Target, a DUF3077 domain-containing protein from the Pseudomonas aeruginosa group: MNMLCISLCNPDLITDPQELREALERANQQIIQLGSQLDSLTRGTHGLTTELAVMCEAHLAGDAGLVAQKVFEFANHYRQHCRPGVKH

Starting design, a 68-residue minibinder: LKEIIKAAKADFEEEQRFARGLKDELAEILSEVPVEDVDADDLLEYIVSLFEEAGEQAEEIFERLEAL

The two are predicted to dock like this:
Amino acid sequence: MNMLCISLCNPDLITDPQELREALERANQQIIQLGSQLDSLTRGTHGLTTELAVMCEAHLAGDAGLVAQKVFEFANHYRQHCRPGVKH
Amino acid sequence: LKEIIKAAKADFEEEQRFARGLKDELAEILSEVPVEDVDADDLLEYIVSLFEEAGEQAEEIFERLEAL
Repeated sequence: MNMLCISLCNPDLITDPQELREALERANQQIIQLGSQLDSLTRGTHGLTTELAVMCEAHLAGDAGLVAQKVFEFANHYRQHCRPGVKH
Repeated sequence: LKEIIKAAKADFEEEQRFARGLKDELAEILSEVPVEDVDADDLLEYIVSLFEEAGEQAEEIFERLEAL
């Protein structure tokens, strides 16, 4: 079958190597973008967890001033971000 | 690449589990500390929602990475 022989004789068709290279480039770009997004998310989540742990430890230690400070910090974040009923 | 994704996923899930374990104490603290114009139940739900949203975003990221 001459079409099959032609295909076998041209396994190095530039189109196939070019398509593979382009797919790898797209995958590499996605990996970089997703890695950056994950790094940002991980850093933010770790910071939030750390602040919660500090507040809980202060509560166990009886440090009411630090507990109140952390509660106010979270409340301020809530007011800025997701407080329903903001009239503006 | 798969081993790196698996390790990152495990680390993220461990942190989520740790934060979830703080939820009961957080609820107690928020009920004990009055905050002007902020309902304690709403603030608790907000904080919990931050972790829930992070978990959803991380799962989407892990799915896209695993599809590569």

The site was a largely helical, hydrophobic stretch of the target running from A27 into the 80s, punctuated by polar residues such as H46, T49, H59 and H77. The binder covered it with two helices and their connecting loop. All structures and binding outcomes here were computed, and none was measured experimentally.

## Round 1

E15R, P34V and L65K vs. the starting design: predicted binding was far weaker. Binder E15, in helix 1, had hydrogen-bonded to target H46 and T49, and L65, in helix 2, had packed against target L34. Loop residue P34 had no lasting contact. The variant could not be placed reliably, so the charge reversal, the lysine beside a hydrophobic surface and the loss of a rigid proline all remained possible causes.

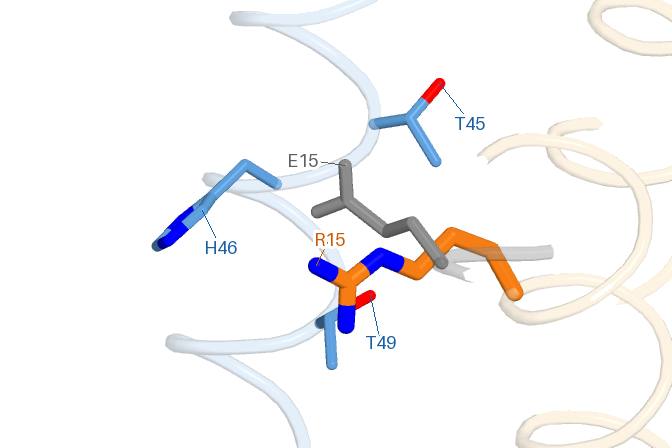
E15R near target T45, H46 and T49, with the old side chain gray, the new one orange and target residues blue. These views use one predicted model apiece and draw its polar contacts as dashes; only those that persist from model to model count as bonds in the text.

## Round 2

For I47H, A58Q and L68I, the predicted binding verdict was unfavorable. In helix 2, histidine at 47 kept target F74 but lost L52, while glutamine at 58 reached target L38 and L41. The terminal isoleucine retained target Q30 and I31 but not A27. Binder E15 also traded its hydrogen bond to target T49 for one to T45. Placing polar groups against leucines may have outweighed the added reach.

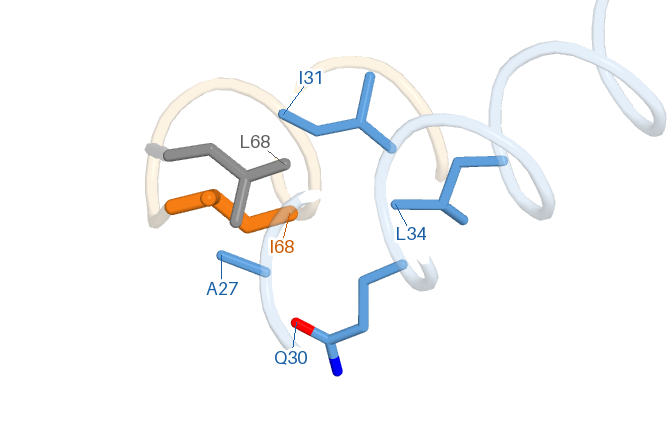
L68I beside target A27, Q30, I31 and L34.

## Round 3

Once I29S, Y46I and L50M were made, the predicted interaction was undermined. Binder I29, in helix 1, had covered target M55, C56 and H59. In helix 2, Y46 had hydrogen-bonded to target H77 and lain against Y78 and C82, and L50 had met target L48. No dependable pose emerged, but serine offers little hydrophobic surface and isoleucine cannot supply tyrosine's hydroxyl.

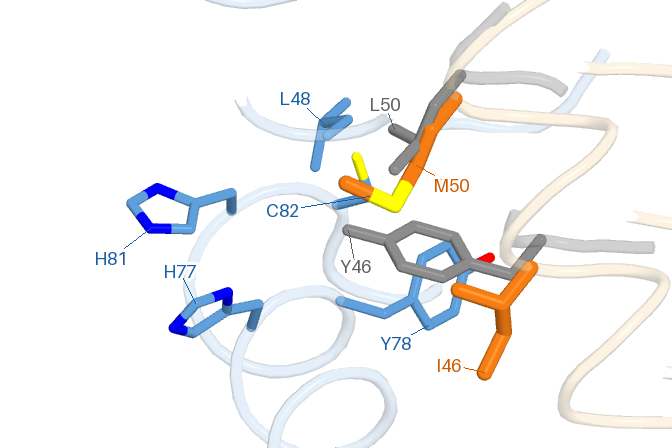
Y46I and L50M with target L48, H77, Y78, H81 and C82.

## Round 4

With D37Q, D42E and L43F, engagement with the target likely faded sharply. Binder D37, in the loop, and D42, in helix 2, had made little or no contact, whereas L43 had nestled against target F74, A75 and Y78. A rigid ring may have been too bulky there, although the variant's uncertain placement left this untested.

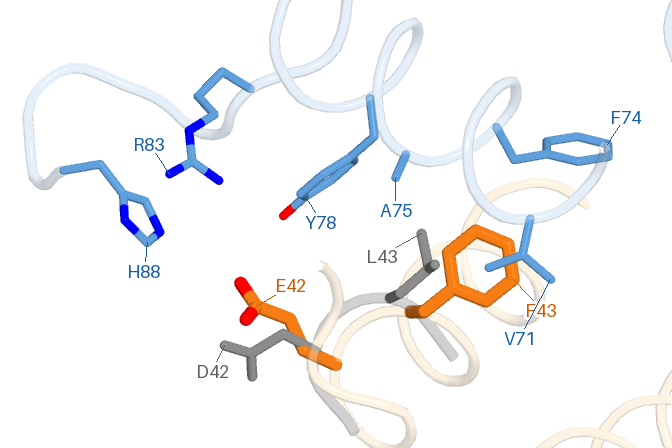
L43F and D42E near target V71, F74, A75, Y78, R83 and H88.

## Round 5

D39S and A54R vs. the running best: predicted binding was about equivalent. Loop position 39 stayed clear of the target. In helix 2, alanine at 54 had reached only target L41, and arginine extended this to T45 and L48. Its long aliphatic stem can cover nonpolar surface while the charge stays exposed, but the wider contact brought no clear gain, and the pair was not kept.

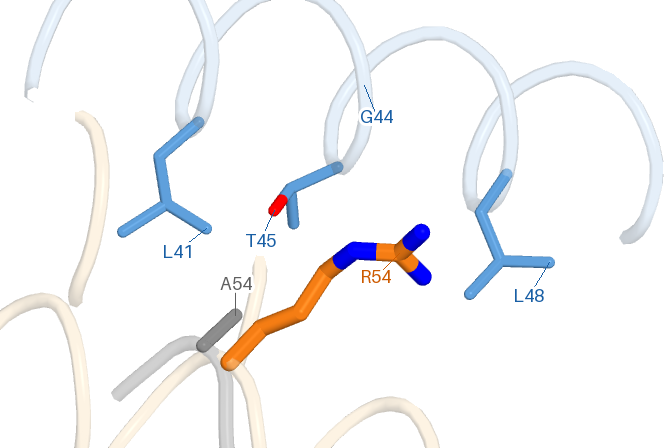
A54R alongside target L41, G44, T45 and L48.

## Round 6

For V38I, A54R and Q57R, the predicted binding verdict was favorable, and the variant became the running best. Isoleucine at loop position 38 met the same target residues as valine (A75, Y78 and R79), with an extra carbon to fill the space. Binder R54 spread over target L41, G44, T45 and L48, and R57 settled onto L41, which glutamine had only grazed. Since A54R had given no gain in round 5, the benefit plausibly involved the other edits or the combination.

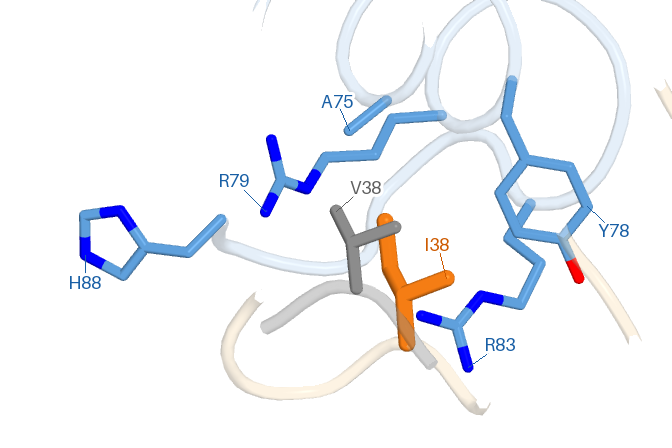
V38I with target A75, Y78, R79, R83 and H88.

## Round 7

Once I29L and D37H were made, the predicted interaction was essentially preserved. Leucine at 29 kept target M55, C56 and H59 and added V67. Histidine at 37 lost the backbone hydrogen bond to target R83 that aspartate made in the running best. Either both changes mattered little or they offset each other, and neither was carried forward.

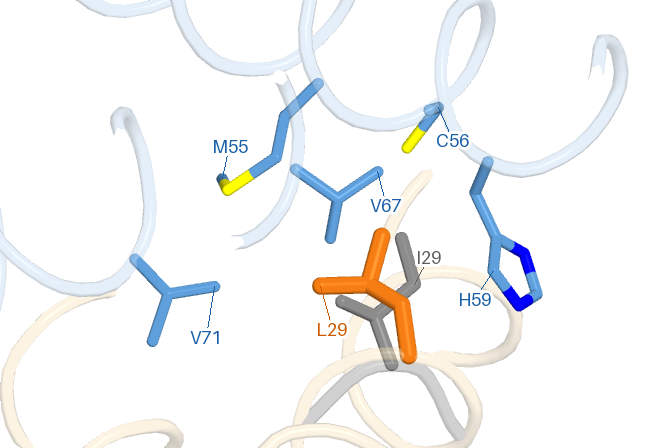
I29L among target M55, C56, H59, V67 and V71.

## Round 8

With F12L, I29L and I38F, engagement likely fell steeply. In helix 1, leucine at 12 kept target T45 but exchanged L41 for T42, and L29 gained target V67 while losing C56. Phenylalanine at 38 retained its partners, yet neighboring binder residues V33, V35 and D37 lost target A68, A75 and R83, respectively. Because I29L had been tolerated in round 7, a loop displaced by the ring or poorer coverage by L12 seemed likelier causes.

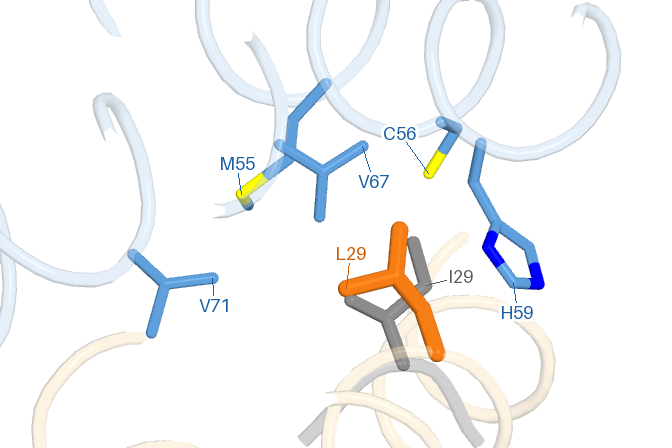
I29L in this variant, with target M55, C56, H59, V67 and V71.

## Round 9

F18M, I29A and R57F vs. the running best: predicted binding was weaker. Binder F18, in helix 1, had rested on target T49 and A53, whereas methionine only brushed T49. Alanine at 29 lost target C56, and phenylalanine at 57 met target L41 much as arginine had. Thinner hydrophobic coverage along helix 1 was a plausible cause, despite new contacts from nearby residues.

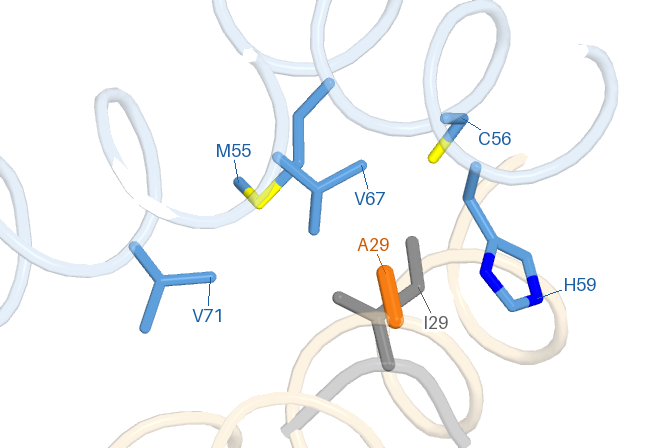
I29A facing target M55, C56, H59, V67 and V71.

## Round 10

For E32N and L50S, the predicted binding verdict was unfavorable. At the end of helix 1, the shorter asparagine gave up glutamate's hydrogen bond to target H59. Serine at 50 scarcely reached target L48, where leucine had covered both L48 and H77. Binder E15 and L22 also slipped off target T49 and L52, respectively, suggesting that the shortened side chains loosened the wider fit.

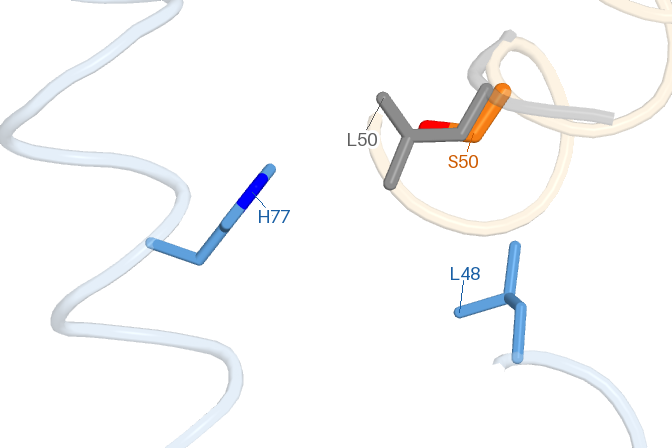
L50S near target L48 and H77.

## Round 11

Once F51N, R54A and R57K were made, the predicted interaction was weakened. Binder F51, in the middle of helix 2, had spanned target T45, L48, T49 and L52, but asparagine merely skimmed L48. Alanine at 54 relinquished most of arginine's coverage, while lysine at 57 still met target L41. Stripping nonpolar surface from successive helical turns probably left this patch poorly covered.

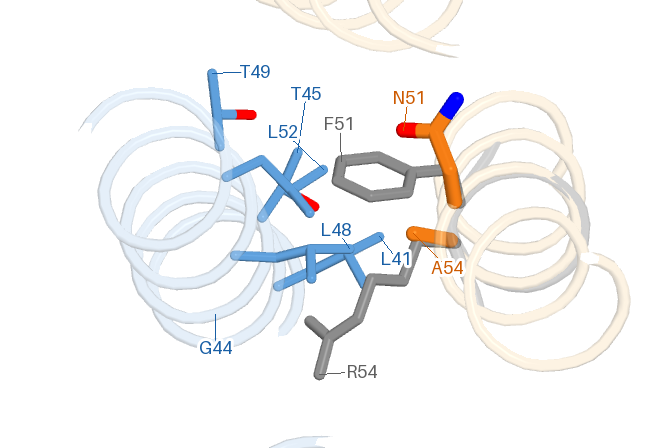
F51N and R54A with target L41, G44, T45, L48, T49 and L52.

## Round 12

With A19L and F51L, engagement likely declined. Leucine at 19, in helix 1, made fuller contact with target T49 than alanine had. Leucine at 51 kept only target L48, losing T45, T49 and L52, and binder L50 and R54 both came away from L48. Hydrophobic character at 51 thus did not suffice in this pairing, although crowding by L19 could also have contributed.

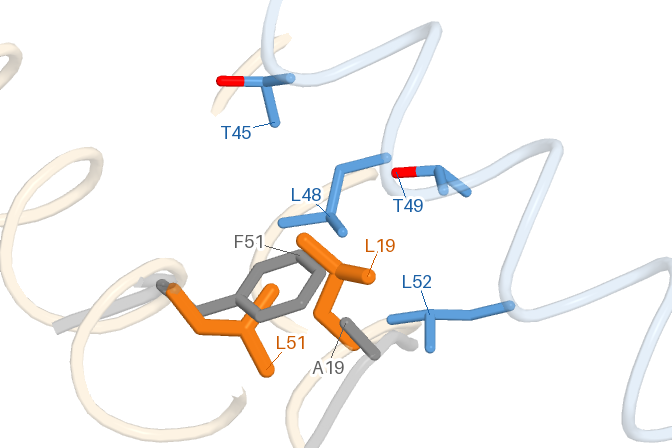
F51L and A19L near target T45, L48, T49 and L52.

## Round 13

E15D, E28F and I61F vs. the running best: predicted binding was far weaker. Binder E15 had bonded to target H46 and T49, E28 had sat at the fringe of target H59, and I61, in helix 2, had fitted against target L34, Q37 and L38. The variant's position was unresolved. Aspartate may have been too short to preserve the hydrogen bonds, or the ring at 61 too large for its slot.

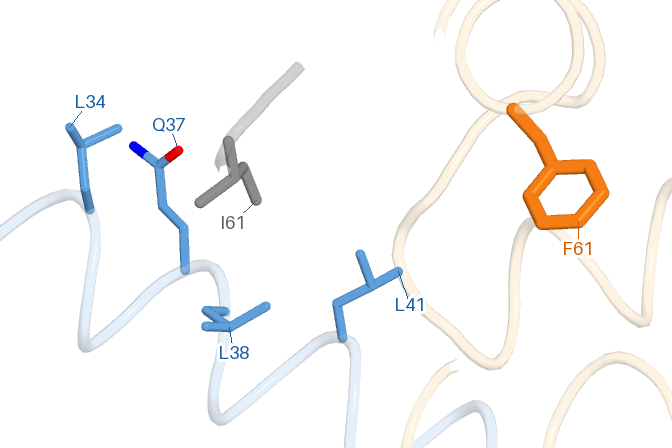
I61F laid onto the earlier design's pose, with target L34, Q37, L38 and L41.

## Round 14

For E15R, L26R and F62L, the predicted binding verdict was strongly unfavorable. Arginine at 15 still hydrogen-bonded to target H46 and T49. Arginine at 26, in helix 1, left target L52 for C56, and leucine at 62, in helix 2, nearly lost target L38. Binder L22 and E25 also lost target C56, and E32 its bond to target H59. A charge inserted into the hydrophobic face may have disturbed helix 1, though no edit was isolated.

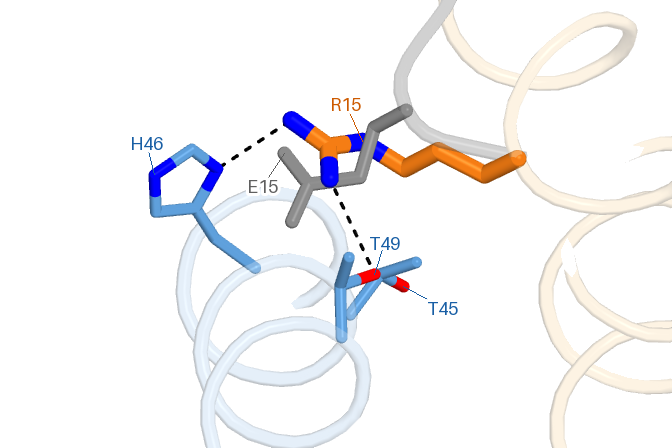
E15R in this variant, beside target T45, H46 and T49.

## Round 15

Once F51I and A58G were made, the predicted interaction was strengthened, and both edits entered the running best. Isoleucine at 51 kept only target L52, and glycine at 58, like alanine, hardly met target L41. Binder L26 gained target M55 and C56, while D37 lost its backbone bond to target R83 and I61 lost target L34. These contacts did not readily explain the gain. Smaller residues may have let the helices seat differently, and isoleucine notably retained the L52 contact that asparagine and leucine had lost.

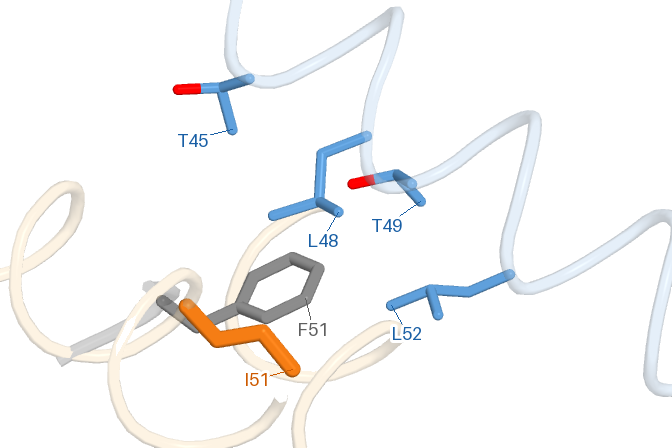
F51I with target T45, L48, T49 and L52.

## Round 16

With A7R and L44F, engagement likely remained steady. Neither position 7, in helix 1, nor position 44, in helix 2, held a lasting target contact before or after, which probably explained the tolerance. Binder E15 lost its hydrogen bond to target T49, and L26 lost target M55 and C56, without evident cost. The edits were not retained.

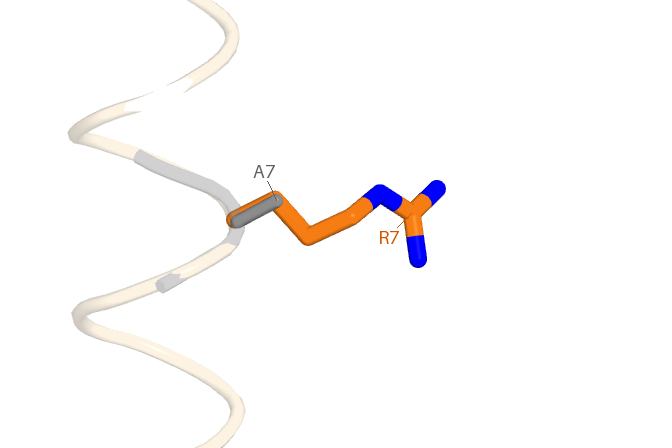
A7R, with no target residue close enough to be drawn.

## Round 17

E15A, E25Y and L68F vs. the running best: predicted binding was weaker. Alanine at 15 forfeited the hydrogen bonds to target H46 and T49, although binder D11 picked up H46. Tyrosine at 25, in helix 1, kept glutamate's bond to target H59 and added L60, while phenylalanine at 68 added target A27. Binder L26 lost target M55 and C56, and E28 lost H59. The larger rings apparently did not make up for these losses.

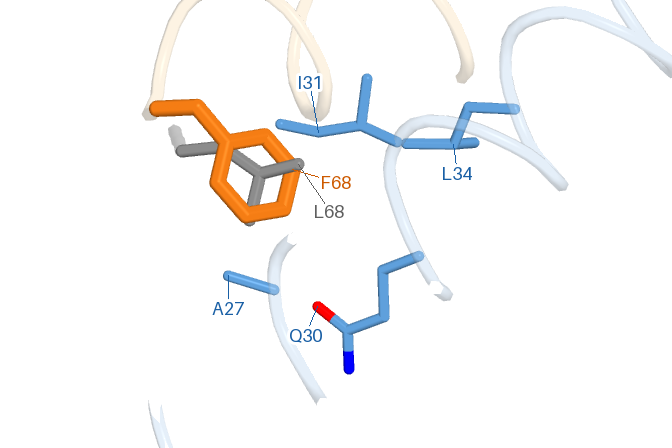
L68F beside target A27, Q30, I31 and L34.

## Final design and target preferences

The best design overall came from round 15 and carried V38I, F51I, A54R, Q57R and A58G: LKEIIKAAKADFEEEQRFARGLKDELAEILSEVPVEDIDADDLLEYIVSLIEERGERGEEIFERLEAL

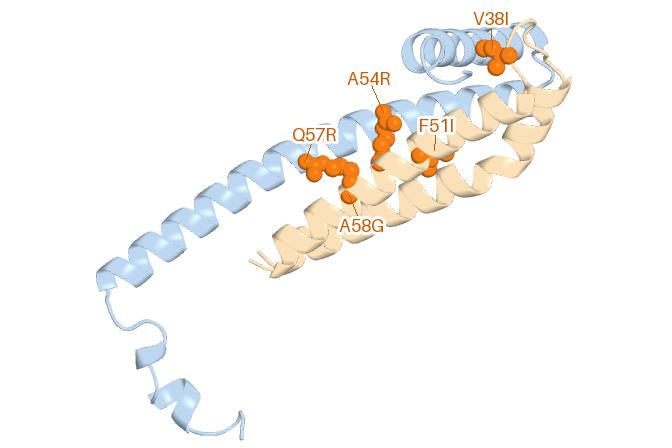
The whole final complex, with the target pale blue, the binder pale orange and side chains that differ from the start as orange spheres.

Its predicted binding was far better than that of the start, with a confidently modelled interface in which binder D37 formed salt bridges to target R79 and R83, and R57 hydrogen-bonded to target Q37. Because edits always came in groups, the preferences at single positions remained inferences.

The predictions favored a continuous hydrophobic face. Binder F12 and F18 covered the target from L41 to A53, while L22, L26 and isoleucine or leucine at 29 covered target L52, M55 and C56. Aliphatic residues at 38, 43 and 47 suited the patch around target F74, A75 and Y78, with L50 on target L48, and I61, F62 and L65 along target L34 and L38. Isoleucine at 51, paired with glycine at 58, was preferred, as were long arginines at 54 and 57 over target L41 in combination with I38.

The favored polar partners were binder E15 for target H46 and T49, E25 and E32 for target H59, and Y46 for target H77. Every variant that replaced E15 was predicted to bind less well. The predictions also argued against small or polar residues at 29, 47 and 50, asparagine or leucine at 51, a charge at 26, and phenylalanine at 38, 43 or 61.